# How an antibody Fv meets an ArsR-type protein

The starting design is an antibody Fv that sits against helices and adjoining loops of its target, an HTH arsR-type domain-containing protein from Ligilactobacillus. Every structure and effect on binding here is a prediction model's presumably reasonable guess, and none is measured.

Target sequence: MMTVGSGLSSRQSKILNDFENELDVLTALADDKRQHLITLLCEHSREGLTVSEITRMMPITQPAVSHHLKILRKAGLVTYDKRGLESIYRLTLREPFERLEKNIHAMSVWIN

Starting design: VH: QVQLQESGPGLVKPSETLSLTCTVSGFNSSFASVHWVRQAPGKGLEWLGVIIVFGGTYYNTPFTSRLTISVDTSKNQFSLKLSSVTAADTAVYYCAREYAMSFDHWGQGTLVTVSS VL: EIVLTQSPDFQSVTPKEKVTITCRASQSVSTYLHWYQQKPDQSPKLLIKHASTLQSGIPSRFSGSGSGTDFTLTINSLEAEDAATYYCQQSNNRPDTFGQGTKLEIK

Here is the predicted structure of the unmutated complex.
Amino acid sequence: MMTVGSGLSSRQSKILNDFENELDVLTALADDKRQHLITLLCEHSREGLTVSEITRMMPITQPAVSHHLKILRKAGLVTYDKRGLESIYRLTLREPFERLEKNIHAMSVWIN
Amino acid sequence: QVQLQESGPGLVKPSETLSLTCTVSGFNSSFASVHWVRQAPGKGLEWLGVIIVFGGTYYNTPFTSRLTISVDTSKNQFSLKLSSVTAADTAVYYCAREYAMSFDHWGQGTLVTVSS
Amino acid sequence: EIVLTQSPDFQSVTPKEKVTITCRASQSVSTYLHWYQQKPDQSPKLLIKHASTLQSGIPSRFSGSGSGTDFTLTINSLEAEDAATYYCQQSNNRPDTFGQGTKLEIK
């Protein structure tokens, strides 16, 4: 419900705040290496991938791969499970993308 | 179904450039690692090089000055060019897909003979 | 460059016997050692990946073991169709390298 007075309704204020809270996801996606890393993990969704396996598939160093994975994990876009001494990375896109989709839609409809 | 198929001329003259194409299907060539391996008659397997995403290429040391590996993703074709060939370059040439650090699918190979 | 040395170079084997092929790396390759079978006039076929993982569609009589520098391919109860040349390959360090091959024949 819109209110009169401040120029923004309570609903518009919440929509703008919710979209601002997508910064970690938007930042994580704003890189071609990280987008490709997501693609690799999608192709290997059943088994997942270790850092060594990702590093062999990309023309960047293992520390750079680890750095990108940290950014994706902080944004909730990947997770890992321990298997022995290795970390097996997998995608966790569903919840963050559903949230982003809702927030983008709300912006387009309610924030003209 | 993953498939790789090598093609190119079977005979190349000494000092000229050997040029081969690997046509692929059943996987996305934009996100693939494709290797070239050769085998001289009666000999073992020799790794030549690989192309990975973002145009990354790695060549075996003896070939760094003569070898170029490339991809045309619009045609699903990987290419190998080996310049200044000699009789020592006579071999069956294979392309192979890397999946999770091993070569899970190979082409049937194509024999290239270097002869006058 | 990591050199892979296979043993033996050649072996003639009676059907149903156990066959062991070894591959020694000049430095550690962790578990990134793979085994291929090549029959005459055919391309190589992946048998074992990551030292010990059987590739889909490969008979269970094939197995692999090892890590670091010493690896073994075992064929339990050899069959006539197993006559081939076997190669190990490492993918831990570029350039990738192959062993020199082990040829198995059936007596």
């Amino acid at each position: 419900m819109m209110t009169v007075g401040s120029g923004l309704s309570s609903r518009q204020s919440k929509i703008l705040n919710d979209f601002e809270n997508e910064l970690d996801v938007l930042t994580a996606l704003a890189d071609d290496k990280r987008q490709h890393l997501i693609t690799l993990l999608c192709e290997h969704s059943r088994e997942g991938l270790t850092v060594s396996e990702i590093t062999r598939m990309m023309p960047i160093t293992q520390p750079a791969v680890s750095h990108h994975l940290k950014i994706l994990r902080k944004a909730g876009l990947v997770t890992y499970d321990k298997r022995g001494l290795e970390s097996i990375y997998r995608l966790t896109l569903r919840e963050p993308f559903e949230r982003l989709e809702k927030n983008i839609h709300a912006m387009s409809v309610w924030i003209n | 179904q993953v498939q790789l198929q090598e093609s190119g001329p079977g005979l190349v003259k000494p000092s000229e450039t050997l040029s081969l194409t690997c046509t692929v299907s059943g996987f996305n060539s934009s996100f693939a690692s494709v290797h070239w391996v050769r085998q001289a008659p009666g000999k073992g397997l020799e790794w030549l090089g690989v192309i990975i995403v973002f145009g990354g290429t790695y060549y075996n040391t003896p070939f760094t000055s003569r070898l170029t590996i490339s991809v045309d993703t619009s045609k699903n074709q990987f290419s190998l060019k080996l310049s200044s060939v000699t009789a020592a370059d006579t071999a069956v040439y294979y392309c192979a897909r890397e999946y999770a650090m091993s070569f899970d699918h190979w082409g049937q190979g194509t024999l290239v003979t270097v002869s006058s | 460059e990591i050199v892979l040395t296979q043993s033996p170079d050649f072996q003639s084997v009676t059907p149903k016997e156990k066959v062991t092929i070894t591959c020694r790396a000049s430095q550690s390759v962790s578990t990134y050692l793979h085994w291929y079978q090549q029959k005459p006039d055919q391309s190589p076929k992946l048998l074992i990946k990551h030292a010990s993982t059987l590739q889909s569609g490969i008979p269970s009589r094939f197995s692999g073991s090892g890590s670091g520098t010493d690896f073994t391919l075992t064929i339990n109860s050899l069959e006539a169709e197993d006559a081939a040349t076997y190669y190990c390959q490492q993918s831990n360090n570029r350039p990738d390298t192959f062993g020199q091959g082990t040829k198995l024949e059936i007596k």

Binder residues carry H: for the heavy chain or L: for the light, and target residues have no prefix. Numbering is sequential along each chain rather than by an antibody scheme.

In CDR-H1, H:F31 rests on H36 and T39. CDR-H2 lays H:I52 against M58 and P59, with H:V53 and H:F54 meeting H36. CDR-H3 puts H:Y99 on H44 and H:M101 on E53 and R56. Both chains converge on R56, which forms salt bridges with H:E98 and L:D96 and hydrogen bonds with L:S91 and L:R94.

We compare each design with the best so far, called the parent.

## CDR-H1, CDR-H2 and the surroundings of R56

Is it correct to say that H:F31W outperforms the parent? No, predicted binding is on par. Phenylalanine touches H36 and T39, while tryptophan keeps only H36. The larger ring seems to find nothing extra to hold, and the parent stays.

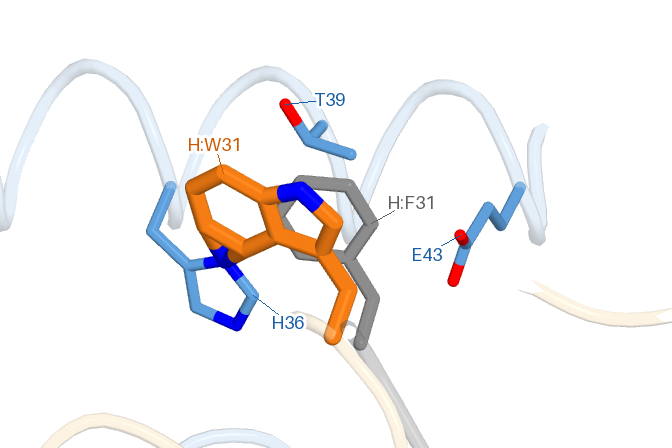
H:F31W beside H36, T39 and E43, with the old side chain gray, the new one orange and target residues blue. Dashes in these pictures mark polar contacts in a single prediction; the text counts only contacts that most of the models share.

How is binding affected by H:I52T? Negatively, the prediction says. Isoleucine lies against the nonpolar M58 and P59, whereas the threonine design cannot be placed reliably. Threonine is also branched, but smaller and polar, so a loss of hydrophobic packing is a plausible cause. We keep isoleucine.

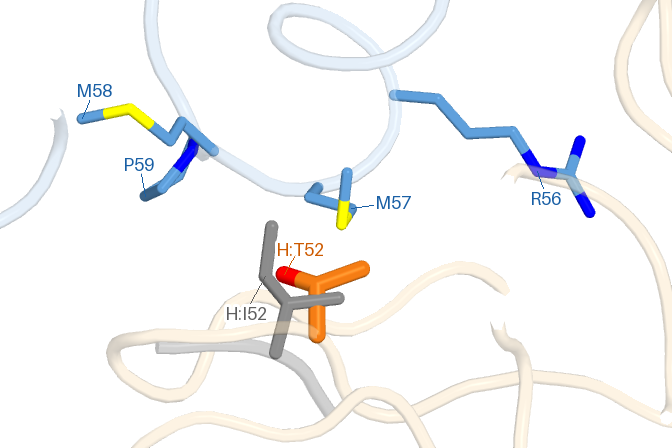
H:I52T with target residues R56, M57, M58 and P59.

Will the target be bound less tightly after H:Y58N/L:D96G? Yes, weaker binding is predicted, and neither change is kept. In the parent, H:Y58 only grazes P59, while L:D96 pairs its negative charge with R56. The new pose is uncertain. Removing the salt bridge is the natural suspect, but we cannot separate it from the loss of the tyrosine.

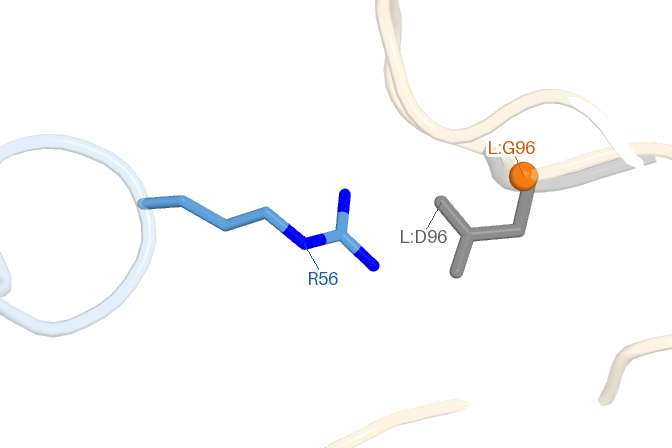
L:D96G near R56, with the variant laid onto the parent's pose.

Does L:S91R/L:D96G outperform the parent? No, it is predicted to underperform, and we set it aside. L:S91 makes a backbone hydrogen bond to R56 in the parent. This design puts a positive charge there and removes the neighboring negative one, which could make the site unwelcoming to the target's arginine. Without a dependable pose, that remains an inference.

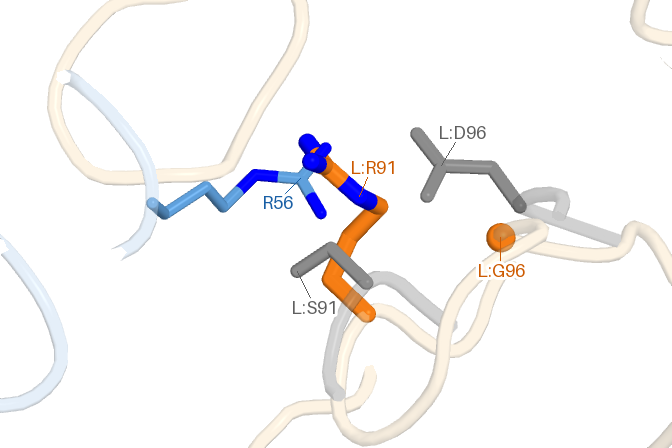
L:S91R/L:D96G around R56, superimposed on the parent's pose.

What does H:I52N do to binding? It weakens it in the model, leaving no trustworthy placement. Asparagine, like threonine, offers a polar group where isoleucine offers hydrocarbon to M58 and P59. Together these designs suggest that the position needs a nonpolar side chain, and H:I52 stays.

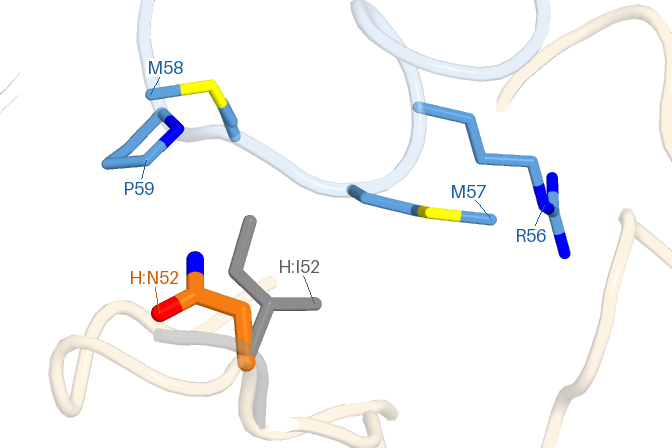
H:I52N near R56, M57, M58 and P59, overlaid on the parent's pose.

## CDR-H3, CDR-L3 and their neighbors

Will the target be held less tightly after H:A100H? No, more tightly, by prediction. Alanine hardly reaches H44 and M57. Histidine hydrogen-bonds to H44, E47 and E53 and lies against both glutamates, so a longer side chain able to donate hydrogen bonds appears to suit this acidic patch. CDR-H2 gains contacts too: H:I52 with M57, and H:V53 with L40 and M57. This design becomes the parent.

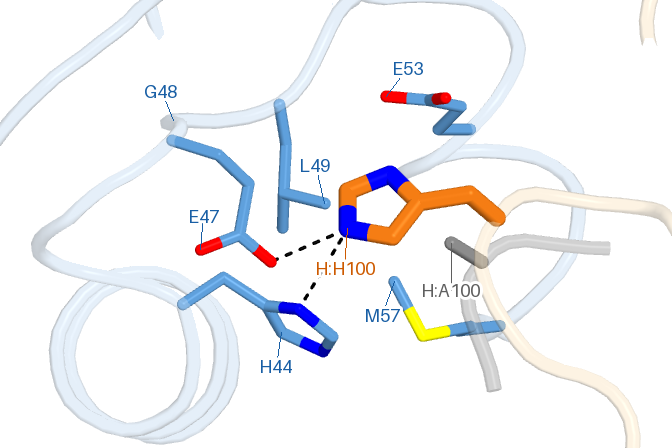
H:A100H among H44, E47, G48, L49, E53 and M57.

Can we say that H:Y58F/L:S91R beats this parent? No, its computed binding is far worse, and it is dropped. The parent's H:Y58 merely brushes M58 and P59, while L:S91 bonds to R56. No reliable pose emerges for the variant. Repulsion between the new arginine and R56 would fit both designs containing L:S91R, although neither tests it alone.

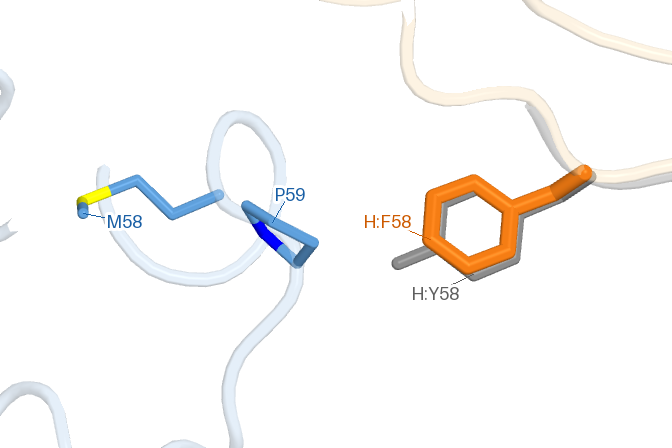
H:Y58F beside M58 and P59, with the variant placed on the parent's pose.

How does binding respond to H:E98W/L:R94M? Very badly, in the prediction, so the parent stands. H:E98 normally lies along R56 and forms a salt bridge with it. L:R94 hydrogen-bonds to the R56 backbone, despite their like charges. The bulky, uncharged replacements leave the pose unresolved. Any relief from repulsion seems to be outweighed, though we cannot divide the blame between the changes.

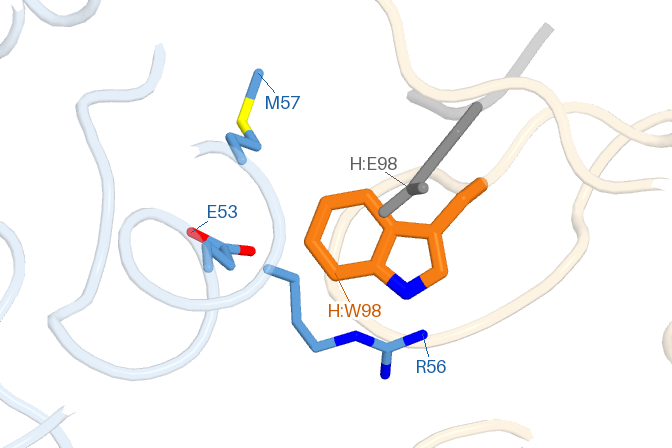
H:E98W with target residues E53, R56 and M57.

Will H:Y99F loosen the hold on the target? No, the modelled hold is about equally tight. Phenylalanine preserves the ring contact with H44 but lacks the hydroxyl, and the parent's hydrogen bond to E47 disappears. That bond apparently adds little, perhaps because water can satisfy the same groups. The parent keeps its tyrosine.

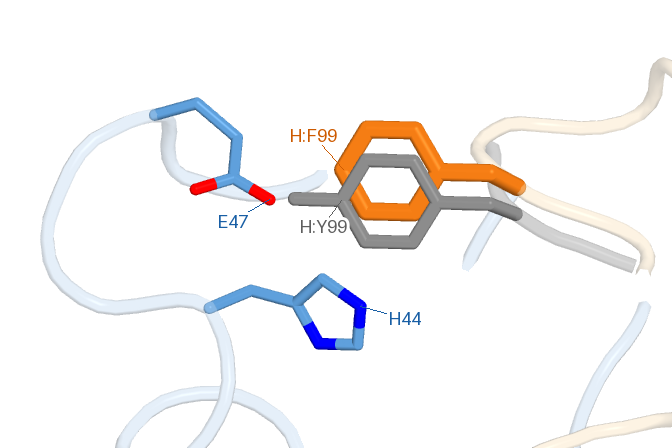
H:Y99F next to H44 and E47.

## The surface around L40, E43 and M57

Is it fair to say that H:V53P outperforms the parent? Yes, and by a large predicted margin. Valine sits against L40 and M57, and so does proline, so the contacts do not explain the gain. Proline restricts the backbone and may hold CDR-H2 in a shape that fits, but that is conjecture. We carry H:V53P forward with H:A100H.

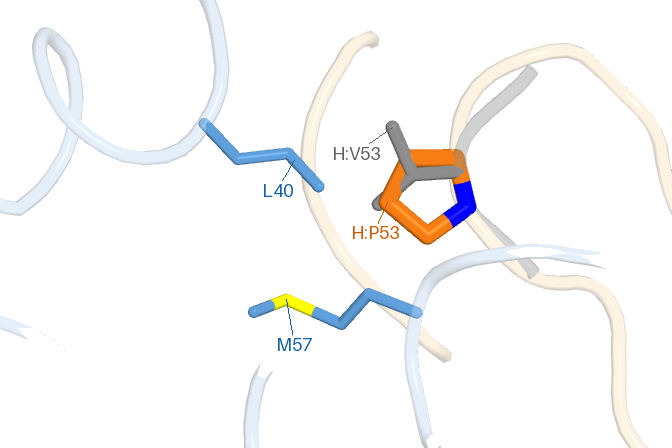
H:V53P against L40 and M57.

How is binding affected by H:A32Y? Hardly at all, according to the model. Alanine has no steady contact, whereas tyrosine hydrogen-bonds to E43 and leans on E43 and H44. The cost of stripping water from these polar groups may cancel what the new contacts offer. The change is not kept.

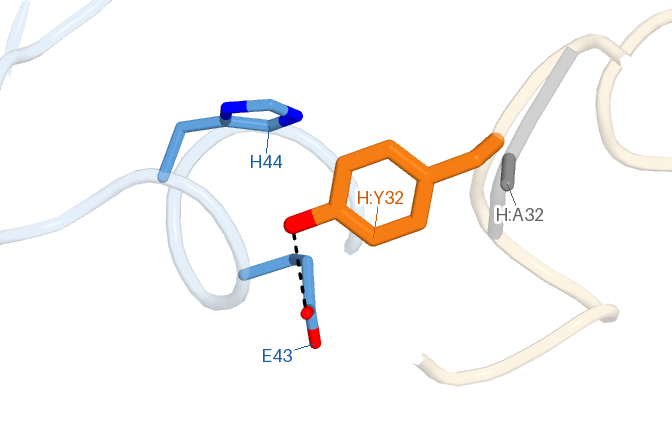
H:A32Y alongside E43 and H44.

## The light-chain loops and the heavy-chain rim

Will the target be bound less tightly after L:S91Q? No, about equally tightly, by computation. Glutamine retains the backbone hydrogen bond and adds packing against R56. Elsewhere, H:H100 gains a hydrogen bond and packing with H44 relative to the current parent, while L:Y32 loses its packing on S52. These shifts may offset each other, and serine stays.

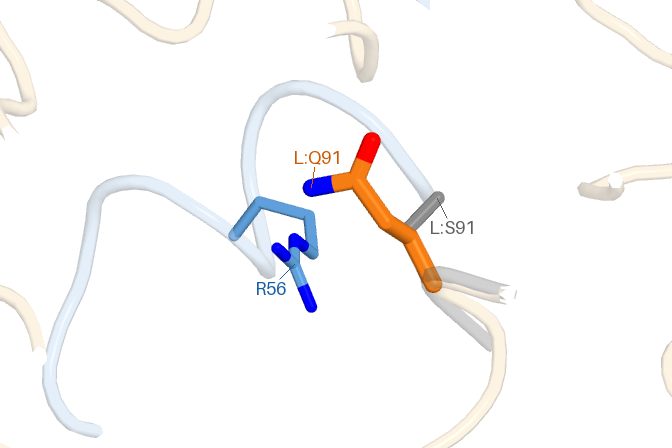
L:S91Q beside R56.

Does H:N28Q/L:Y32E do better than the parent? No, it is predicted to do worse and is left behind. Glutamine turns a glancing contact with E43 into real packing. Meanwhile, L:Y32 in the parent rests on S52 and hydrogen-bonds to S52 and E86, and its glutamate replacement finds no lasting partner. Losing the ring and bringing a negative charge near E86 could explain the decline, though neither change is tested separately.

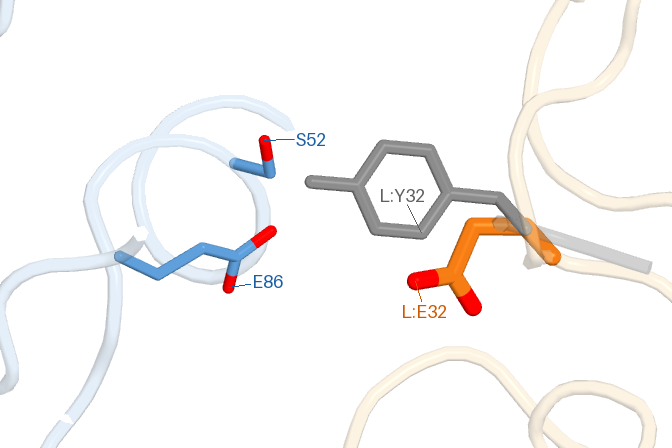
L:Y32E with target residues S52 and E86.

What happens to binding with H:F31V? Very little, the prediction says. In the current parent, phenylalanine lies against T39 and E43, and the shorter valine reaches only E43. Together with the earlier tryptophan design, this suggests a position tolerant of different nonpolar sizes. The parent is unchanged.

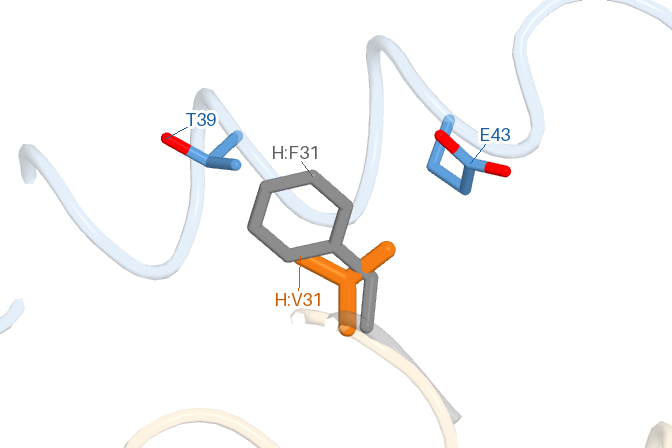
H:F31V near T39 and E43.

Will the target be bound less tightly after H:F31L/H:G56S? No, tighter binding is predicted, and both changes are kept. Leucine preserves the contacts with T39 and E43, while serine touches P59 where glycine has no consistent contact. The gain could come from leucine's fit, from serine's added contact or from a less flexible loop. This design cannot tell us which.

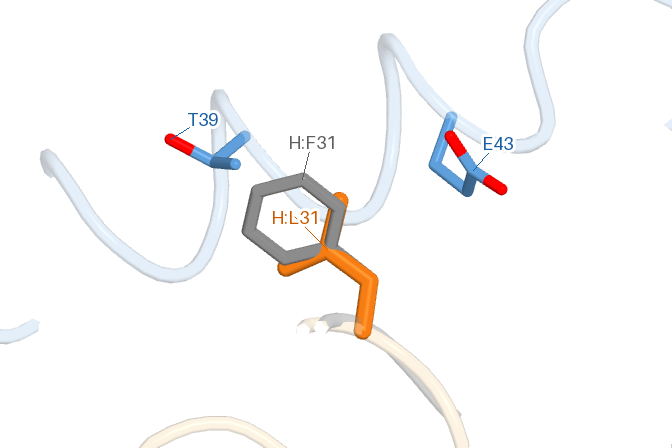
H:F31L near T39 and E43.

## The interface as a whole

The best design overall is H:F31L/H:V53P/H:G56S/H:A100H, with the light chain unchanged. Its interface is modelled with confidence, and it is predicted to bind far better than the start.

Final design: VH: QVQLQESGPGLVKPSETLSLTCTVSGFNSSLASVHWVRQAPGKGLEWLGVIIPFGSTYYNTPFTSRLTISVDTSKNQFSLKLSSVTAADTAVYYCAREYHMSFDHWGQGTLVTVSS VL: EIVLTQSPDFQSVTPKEKVTITCRASQSVSTYLHWYQQKPDQSPKLLIKHASTLQSGIPSRFSGSGSGTDFTLTINSLEAEDAATYYCQQSNNRPDTFGQGTKLEIK

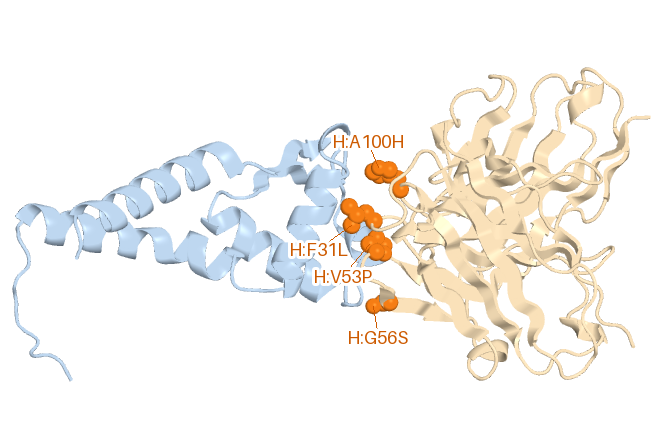
The whole final complex, with the target pale blue, the binder pale orange and side chains that differ from the start as orange spheres.

So what does this target want from a binder? The predictions favor acidic partners for R56 at H:E98 and L:D96, supported by H:M101 and by hydrogen bonds from L:S91 and L:R94. They favor histidine at H:100, facing E47 and E53, and accept either tyrosine or phenylalanine at H:99 against H44.

Over L40, M57 and M58, they favor a nonpolar CDR-H2, with isoleucine at H:52 and especially proline at H:53. H:F54 covers H36, T39 and L40, although no design varies it. Leucine at H:31 and serine at H:56 are favored as a pair, and L:Y32 supplies a ring and a hydrogen bond at S52.

The predictions argue against small polar residues at H:52. On the less direct evidence of paired changes, they also argue against removing the acids around R56, placing arginine at L:91, or putting glutamate at L:32 near E86. Extra contacts alone, as with tyrosine at H:32, need not improve predicted binding.